The target was a response regulatory domain-containing protein from the Rhizobium/Agrobacterium group.

Target sequence: MTLISKLPLPISRVLVLEDNFLIALDAEDMLRKLGVLHVEIAVNLAQASALLSENAFDFALLDVDLGHETSFGFAERLAGQGIAFGFVSGYDEGADFPPALRARARLSKPFDEEMLRAFLIAVLETSSDLKASRG

Starting nanobody, numbered sequentially along the chain: QLQLVESGGGLVQAGGSLRLSCTASGFTNVMGWFRQGPGKEREFVASISIRSGSTYYADSVKGRFTISRDNAKNTLYLQMNSLKSEDTAVYYCAAFSLDFEGDGYATVYWGKGTRVTVSS

Computed backbone of the complex, before any changes:
């Protein structure tokens, strides 16, 4: 286990949208080790929507493929609310990203804690710039 | 393709110092050092955010190693002080980059490694 203590930006509450519960638990463990205080797991869009209505999230980690559905519509909703997010995807998933989401950051599975840390840093530092450019 | 070129490895006596360098051919978001000792798995050493300059260290090197960068030269440094035999390893420069002008894929790039040997 790498002993990395904290992220450079305050992240208090993160949503993990991932239909494979073991993968979601792995991601939660990594996020907590990176200093995230609250992690909420949703295994489908219904759970993700309920959690979003009840919580103020600082970031969302979204698996692209949720089995019978994708996370794209949910991601567009997060973008509309100004919530930072990034996608995770499988190695061979050449997904047809909607044009509105093509510039959004993607992390390939599998990933470790250091890859997740670097991804969060990159996304969060870029998201403050992207807020300024969106009209 | 982003290219990473390490240098600065060599033989050094225990208690000595070495400075590793890594030059990147393009933009990166996070850069860092990993190492692989004899018969061991690759392990994290240190990283730095290019934008913010925030640094992160493995506990085994904290207080002895310092990561830094020169933005003008796009060069990452690892200053290694108070070296121990357990620091003997091949040290790899790594870069994490998002392609914000393209499709946003995160890519991890690795250097070829530079060998550090700490003699007792």
């Amino acid at each position: 286990m790498t002993l990395i203590s904290k992220l450079p930006l305050p992240i208090s509450r993160v949503l993990v949208l991932e239909d494979n519960f073991l993968i979601a638990l792995d991601a939660e463990d990594m996020l907590r080790k990176l200093g995230v205080l609250h992690v909420e797991i949703a295994v489908n869009l219904a759970q993700a929507s309920a959690l979003l209505s009840e919580n103020a999230f600082d970031f969302a980690l979204l698996d692209v493929d949720l089995g019978h559905e994708t996370s794209f519509g949910f991601a567009e909703r997060l973008a509309g609310q100004g919530i930072a997010f990034g996608f995770v995807s499988g190695y061979d998933e050449g997904a047809d990203f909607p044009p509105a989401l093509r510039a959004r950051a993607r992390l390939s599975k599998p990933f470790d804690e250091e890859m997740l840390r670097a991804f969060l840093i990159a996304v969060l530092e870029t998201s403050s710039d992207l807020k300024a450019s969106r009209g | 393709q982003l290219q990473l070129v390490e240098s600065g490895g060599g033989l050094v006596q225990a208690g000595g110092s070495l400075r590793l360098s890594c030059t990147a051919s393009g933009f990166t978001n996070v850069m860092g050092w990993f190492r692989q000792g004899p018969g061991k798995e690759r392990e994290f050493v240190a990283s730095i955010s290019i934008r913010s300059g925030s640094t992160y260290y493995a506990d085994s090197v904290k207080g002895r190693f310092t990561i830094s960068r020169d933005n003008a030269k796009n060069t990452l440094y690892l200053q290694m002080n108070s070296l121990k035999s357990e620091d003997t390893a091949v040290y790899y420069c790594a870069a994490f980059s998002l392609d914000f002008e393209g499709d946003g894929y995160a890519t991890v790039y690795w250097g070829k490694g530079t060998r550090v040997t700490v003699s007792s």

All structures and binding outcomes described here were computed predictions, not measurements.

The first design combined N29->D and F96->Y in the binder. N29 had rested on target A122, and F96 on target L107, A118 and F119. The pair came out far behind the starting nanobody in the prediction, with no reliable binding position. A hydroxyl may have suited that nonpolar patch poorly, or a new negative charge the acidic target helix, but the two were not separated.

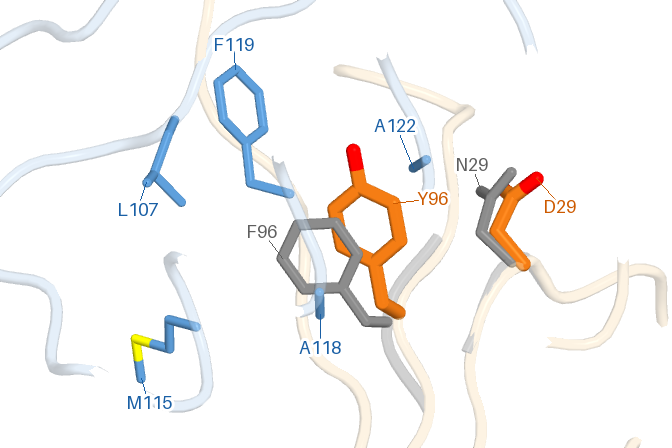
F96->Y and N29->D are overlaid on the earlier pose, with old side chains gray, new ones orange, and target L107, M115, A118, F119 and A122 blue. Only one of the repeated predictions is pictured each time, with dashes for its possible hydrogen bonds; the discussion ignores those that don't recur across predictions.

Again from the start, F96->I replaced the ring lying on target L107, A118 and F119, while Y105->F removed the hydroxyl from a residue against target R106. Together they were predicted to diminish binding greatly. The nanobody could not be placed with confidence. Isoleucine may have covered the patch less well than a flat ring, though either change could have been responsible.

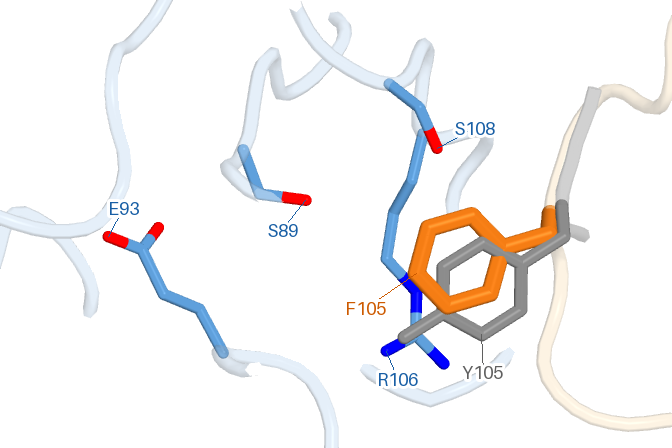
Y105->F is shown with target S89, E93, R106 and S108.

S49->G removed a side chain that hydrogen-bonded to target E125. This design was a far poorer predicted binder and found no dependable pose. The lost bond, or the greater backbone freedom of glycine, may have unsettled this loop.

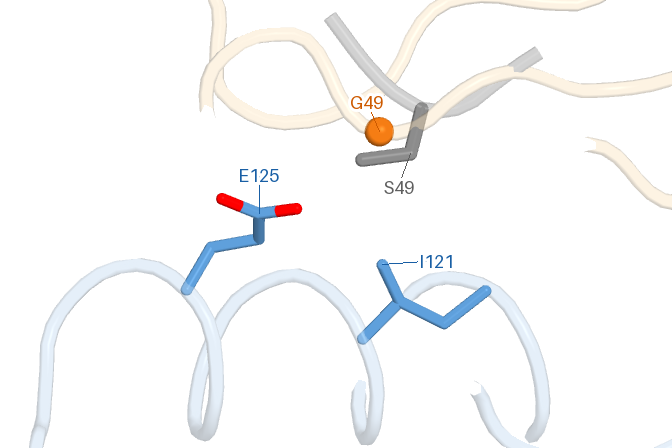
S49->G is shown beside target I121 and E125.

V30->P and Y56->I altered two residues that shared target I121, with V30 also touching target A118, and Y56 target I4 and R117. The modelled interface deteriorated severely, leaving the new contacts uncertain. Proline could have distorted the backbone, and isoleucine lacked the reach of tyrosine.

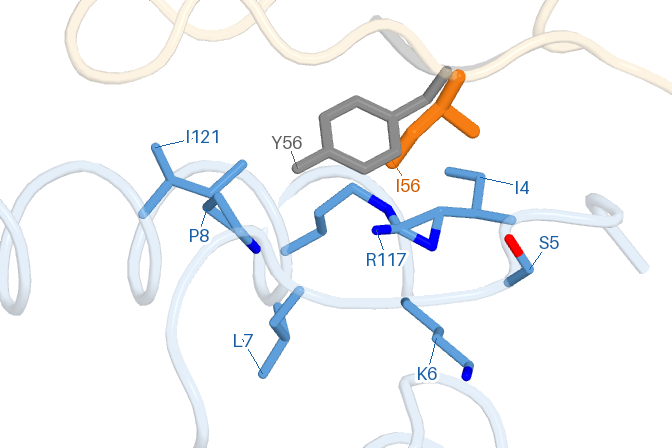
Y56->I is overlaid on the earlier pose among target I4 to P8, R117 and I121.

F100->Y added a hydroxyl to a ring that lay against target T126. The change was predicted to boost binding, and this became the working design. Y100 itself held no consistent contact, although binder Y56 now touched target S5 and K6. A more polar ring might have tolerated solvent better, but the contacts did not clearly explain the gain.

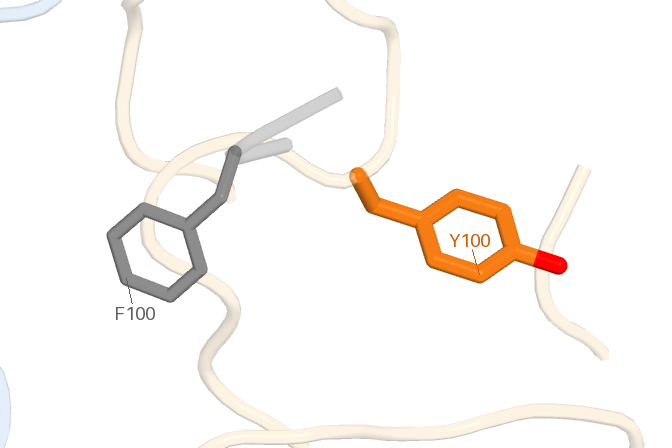
F100->Y is shown with the old binder overlaid on the new pose and no target residue near enough to draw.

Y56->N replaced a tyrosine that by then touched target S5, K6, L7, R117 and I121 and hydrogen-bonded to the K6 backbone. The design fell far behind in the prediction. N56 hydrogen-bonded to target S5 and E114, and binder S47 to target R117, but position 56 lost target K6, L7 and I121. New polar bonds apparently could not replace the broad coverage of the ring.

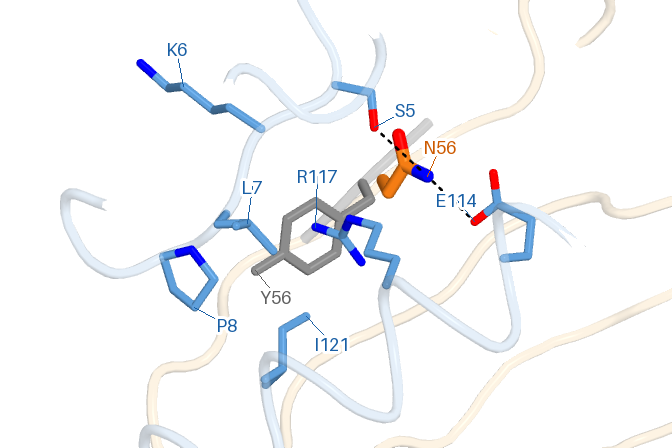
Y56->N is shown with target S5 to P8, E114, R117 and I121.

V108->I slightly lengthened a side chain resting on target M115. The result was a poorer predicted binder, so valine stayed. I108 made no lasting contact with the target, which suggested that extra branched bulk did not fit well against the methionine.

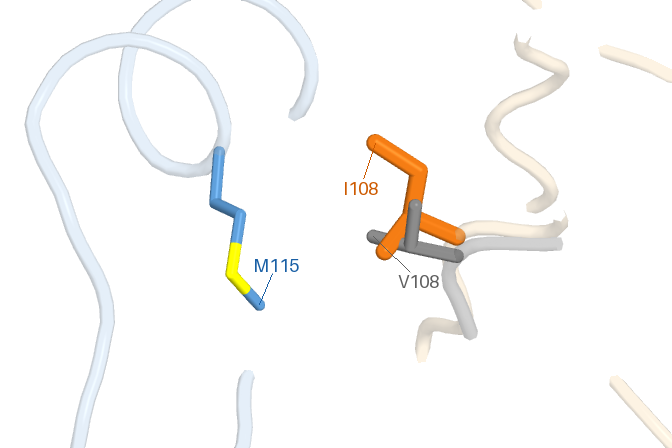
V108->I is shown next to target M115.

The next design paired L98->V with V108->R. L98 had touched target A105, F119, A122 and V123, and V108 target M115. The modelled interface improved, and both changes entered the working design. V98 kept only target A105, whereas R108 retained M115 and formed a salt bridge with target D112. Binder Y100 also leaned on target T126 and hydrogen-bonded to it. Arginine's nonpolar stem and charged tip plausibly suited the neighbouring methionine and aspartate, although this design did not isolate either change.

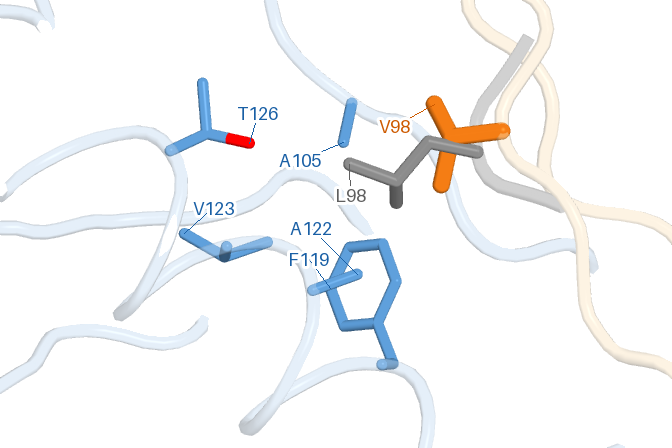
L98->V is shown with target A105, F119, A122, V123 and T126.

S52->F and Y105->R followed. S52 had hydrogen-bonded to target E125, while Y105 had bonded to target S89 and lain against target R106. This combination came out ahead in the prediction and became the working design. F52 nestled among target P8, L9, I121, L124 and E125, while R105 only grazed target E93 and R106. Binder S49 exchanged its bond to E125 for contact with I121, binder N29 gained a bond to E125, and binder A106 reached target L107. Filling a largely nonpolar patch between the target's N-terminal loop and its helix was a plausible benefit, but a contribution from R105 could not be excluded.

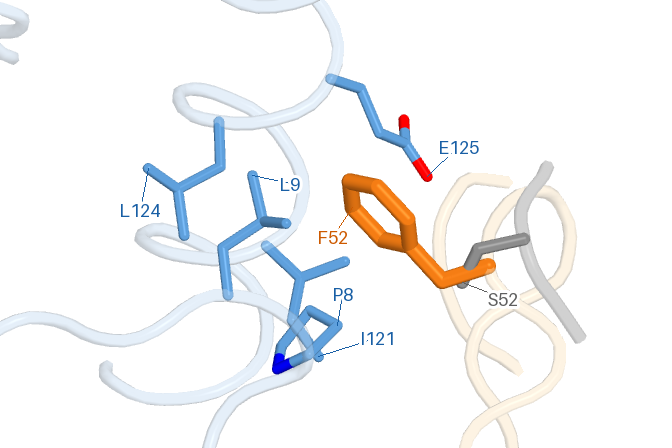
S52->F is shown among target P8, L9, I121, L124 and E125.

N29->R and R108->N swapped two residue types. N29 had touched target A122 and bonded to target E125, and R108 had engaged target D112 and M115. The swap was predicted to diminish binding sharply, and no trustworthy arrangement emerged. Asparagine could not supply the salt bridge, and arginine at 29 may have crowded the helix.

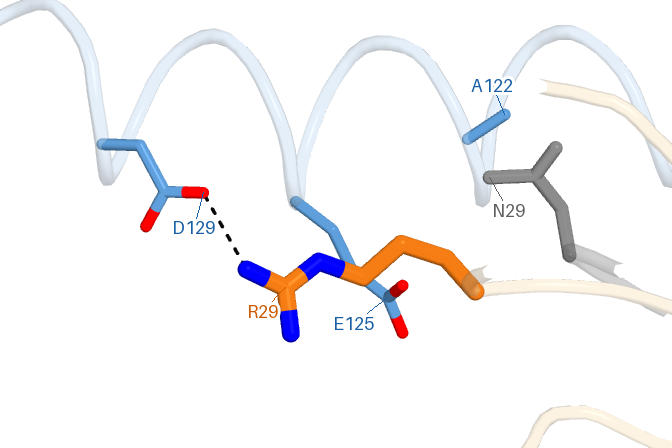
N29->R is shown with target A122, E125 and D129.

R108->G, made alone, removed the side chain that paired with target D112 and lay along target M115. It gave a much poorer predicted binder, whose position on the target was unresolved. This pointed to a substantial role for the arginine, though glycine's flexibility may have added to the loss.

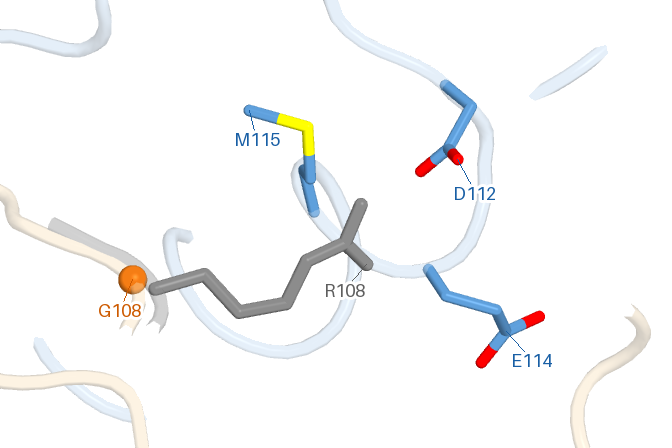
R108->G is shown near target D112, E114 and M115.

S49->K was combined with D103->A. S49 had sat against target I121, and D103 had made a backbone hydrogen bond with target R106. The modelled interface deteriorated greatly, and the new contacts could not be assigned. A long, charged lysine may have fitted poorly beside the isoleucine, but its effect was not separated from that of the alanine.

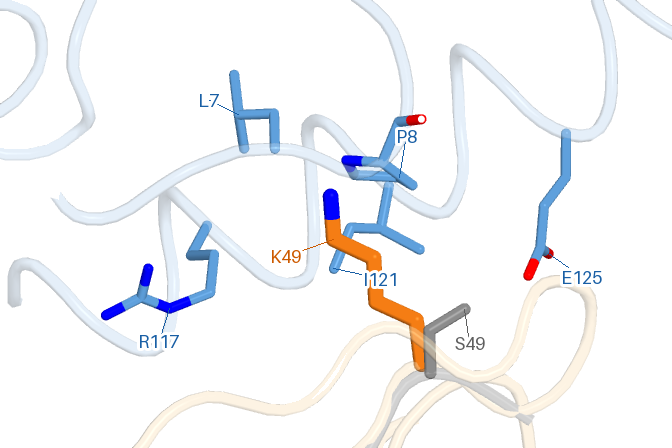
S49->K is overlaid on the earlier pose with target L7, P8, R117, I121 and E125.

D103->A was also paired with N29->Y, altering the residue bonded to target R106 and the one that met target A122 and E125. This design came out far behind in the prediction. A103 kept the backbone bond, and Y29 stayed on A122 but lost the bond to E125. Despite some new contacts elsewhere, binder F52 and Y56 both left target I121, and F52 also left target L124. The larger residue at 29 may have shifted the nanobody along the helix, though losing the charge of D103 could also have mattered.

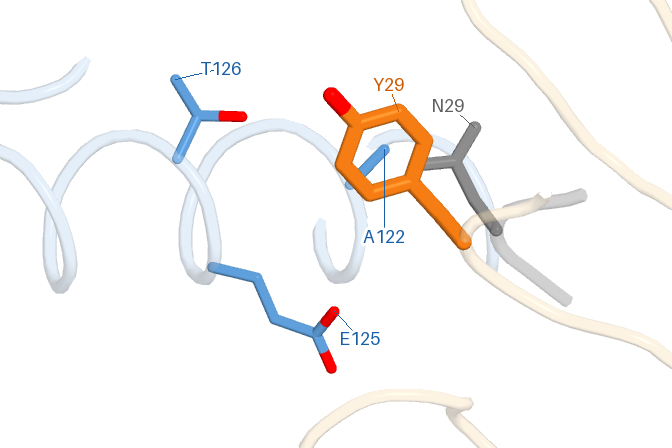
N29->Y is shown beside target A122, E125 and T126.

A106->S and R108->H came next. Binder A106 had paired its backbone with target R106 and touched target L107 and F119, while R108 had held target D112 and M115. The changes were predicted to diminish binding markedly. S106 kept the pairing and added a bond to the R106 backbone but lost the nonpolar contacts, and H108 kept M115 without the salt bridge. Binder S49 and F52 also slipped off target I121. The added polar bonding seemingly did not repay these losses.

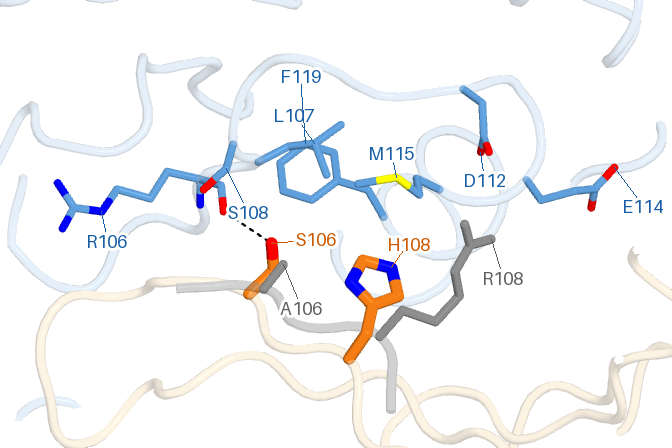
A106->S and R108->H are shown with target R106, L107, D112, M115 and F119.

V30->W and R108->T replaced a valine on target A118 and I121 and the arginine on target D112 and M115. The outcome was a far poorer predicted binder with no credible docking geometry. Tryptophan may have been too large for a position so near the helix, and threonine offered no charge to pair with the aspartate.

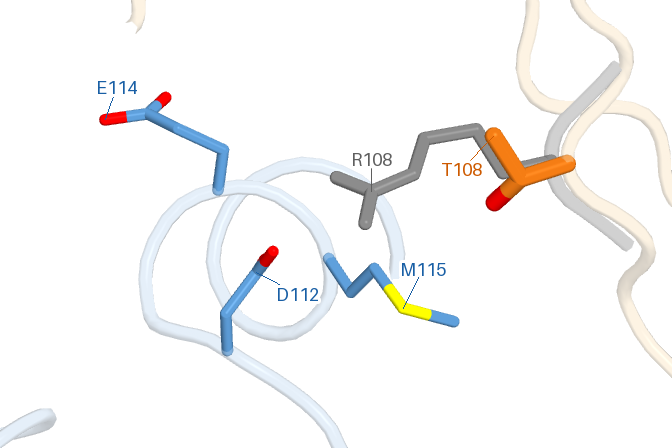
R108->T is overlaid on the earlier pose near target D112, E114 and M115.

R105->E reversed a charge that only brushed target E93 and R106, and R108->F put a ring at the position facing target D112 and M115. The modelled interface deteriorated steeply. E105 stayed marginal, near target R106 and S108, while F108 touched target M115 and A118 but lost D112. Nonpolar contact at 108 appeared a poor substitute for the salt bridge, although the charge reversal confounded the comparison.

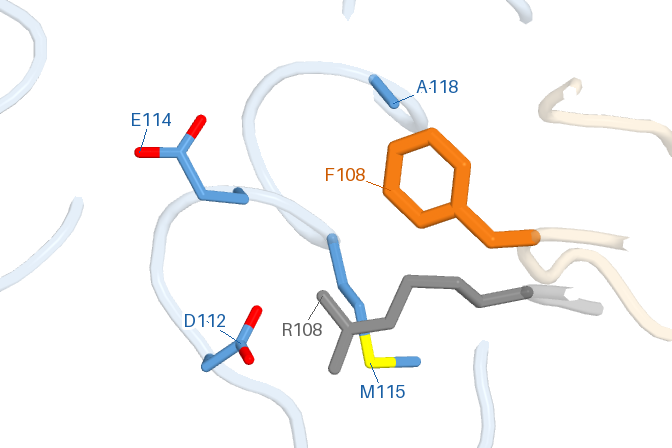
R108->F is shown with target D112, E114, M115 and A118.

Y100->D was tried with R105->E. In the working design, Y100 had hydrogen-bonded to the backbone of target A122, and R105 had skimmed target E93 and R106. The pair landed far behind in the prediction. D100 made no persistent contact and E105 remained peripheral. Binder D103 gained a salt bridge with target R106, but binder F52 lost target L9, I121 and L124. Added negative charge may have been unwelcome on this acidic target, though the contacts did not show why the distant F52 had loosened.

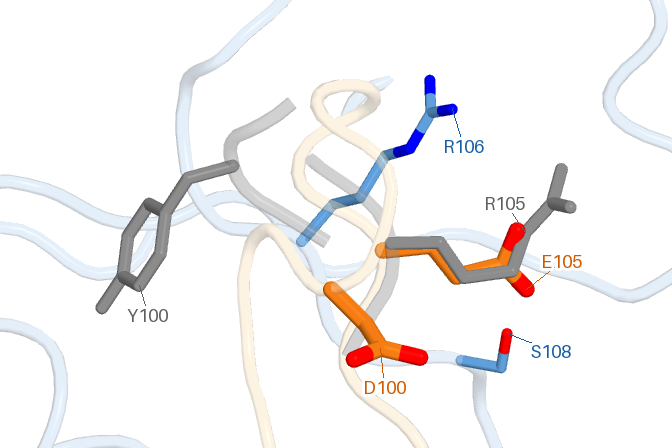
Y100->D and R105->E are shown with target R106 and S108, the old binder overlaid on the new pose.

The best design overall was the ninth, which carried S52->F, L98->V, F100->Y, Y105->R and V108->R. It was a far better predicted binder than the start, and its interface was modelled with confidence.

Its sequence: QLQLVESGGGLVQAGGSLRLSCTASGFTNVMGWFRQGPGKEREFVASISIRFGSTYYADSVKGRFTISRDNAKNTLYLQMNSLKSEDTAVYYCAAFSVDYEGDGRATRYWGKGTRVTVSS

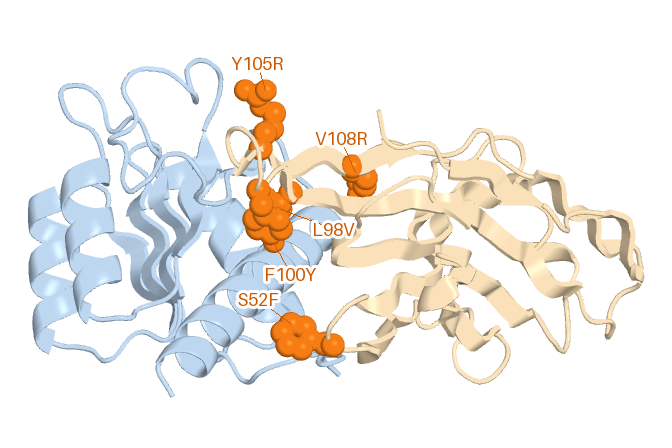
The whole complex is shown with the target pale blue, the binder pale orange and the side chains that differ from the start as orange spheres.

The predictions favored a binder that covered the nonpolar face of the target helix and its flanks with aromatic rings. Binder F96 lay over target L107, M115, A118 and F119, while binder F52 and Y56 linked target I121 to the N-terminal loop. Between the rings sat compact side chains, binder N29, V30 and S49. Along target R106, binder D103, G104 and A106 supplied backbone hydrogen bonds, with the alanine's methyl group against target L107 and F119. At the rim, the favored design met acids with arginines, binder R108 at target D112 and binder R51 at target D129, although R51 was never varied. Tyrosine was preferred to phenylalanine at binder position 100, and valine at 98 and arginine at 105 were at least tolerated.

On the evidence of single changes, the predictions favored keeping the ring at binder position 56 over asparagine and avoiding glycine at 49 or 108. Less certainly, because those changes came in pairs, they favored avoiding bulky residues at 29, 30 and 49, proline at 30, replacements for F96, a polar side chain at 106, new acidic residues at 29, 100 and 105, and any substitute for R108 that gave up its salt bridge.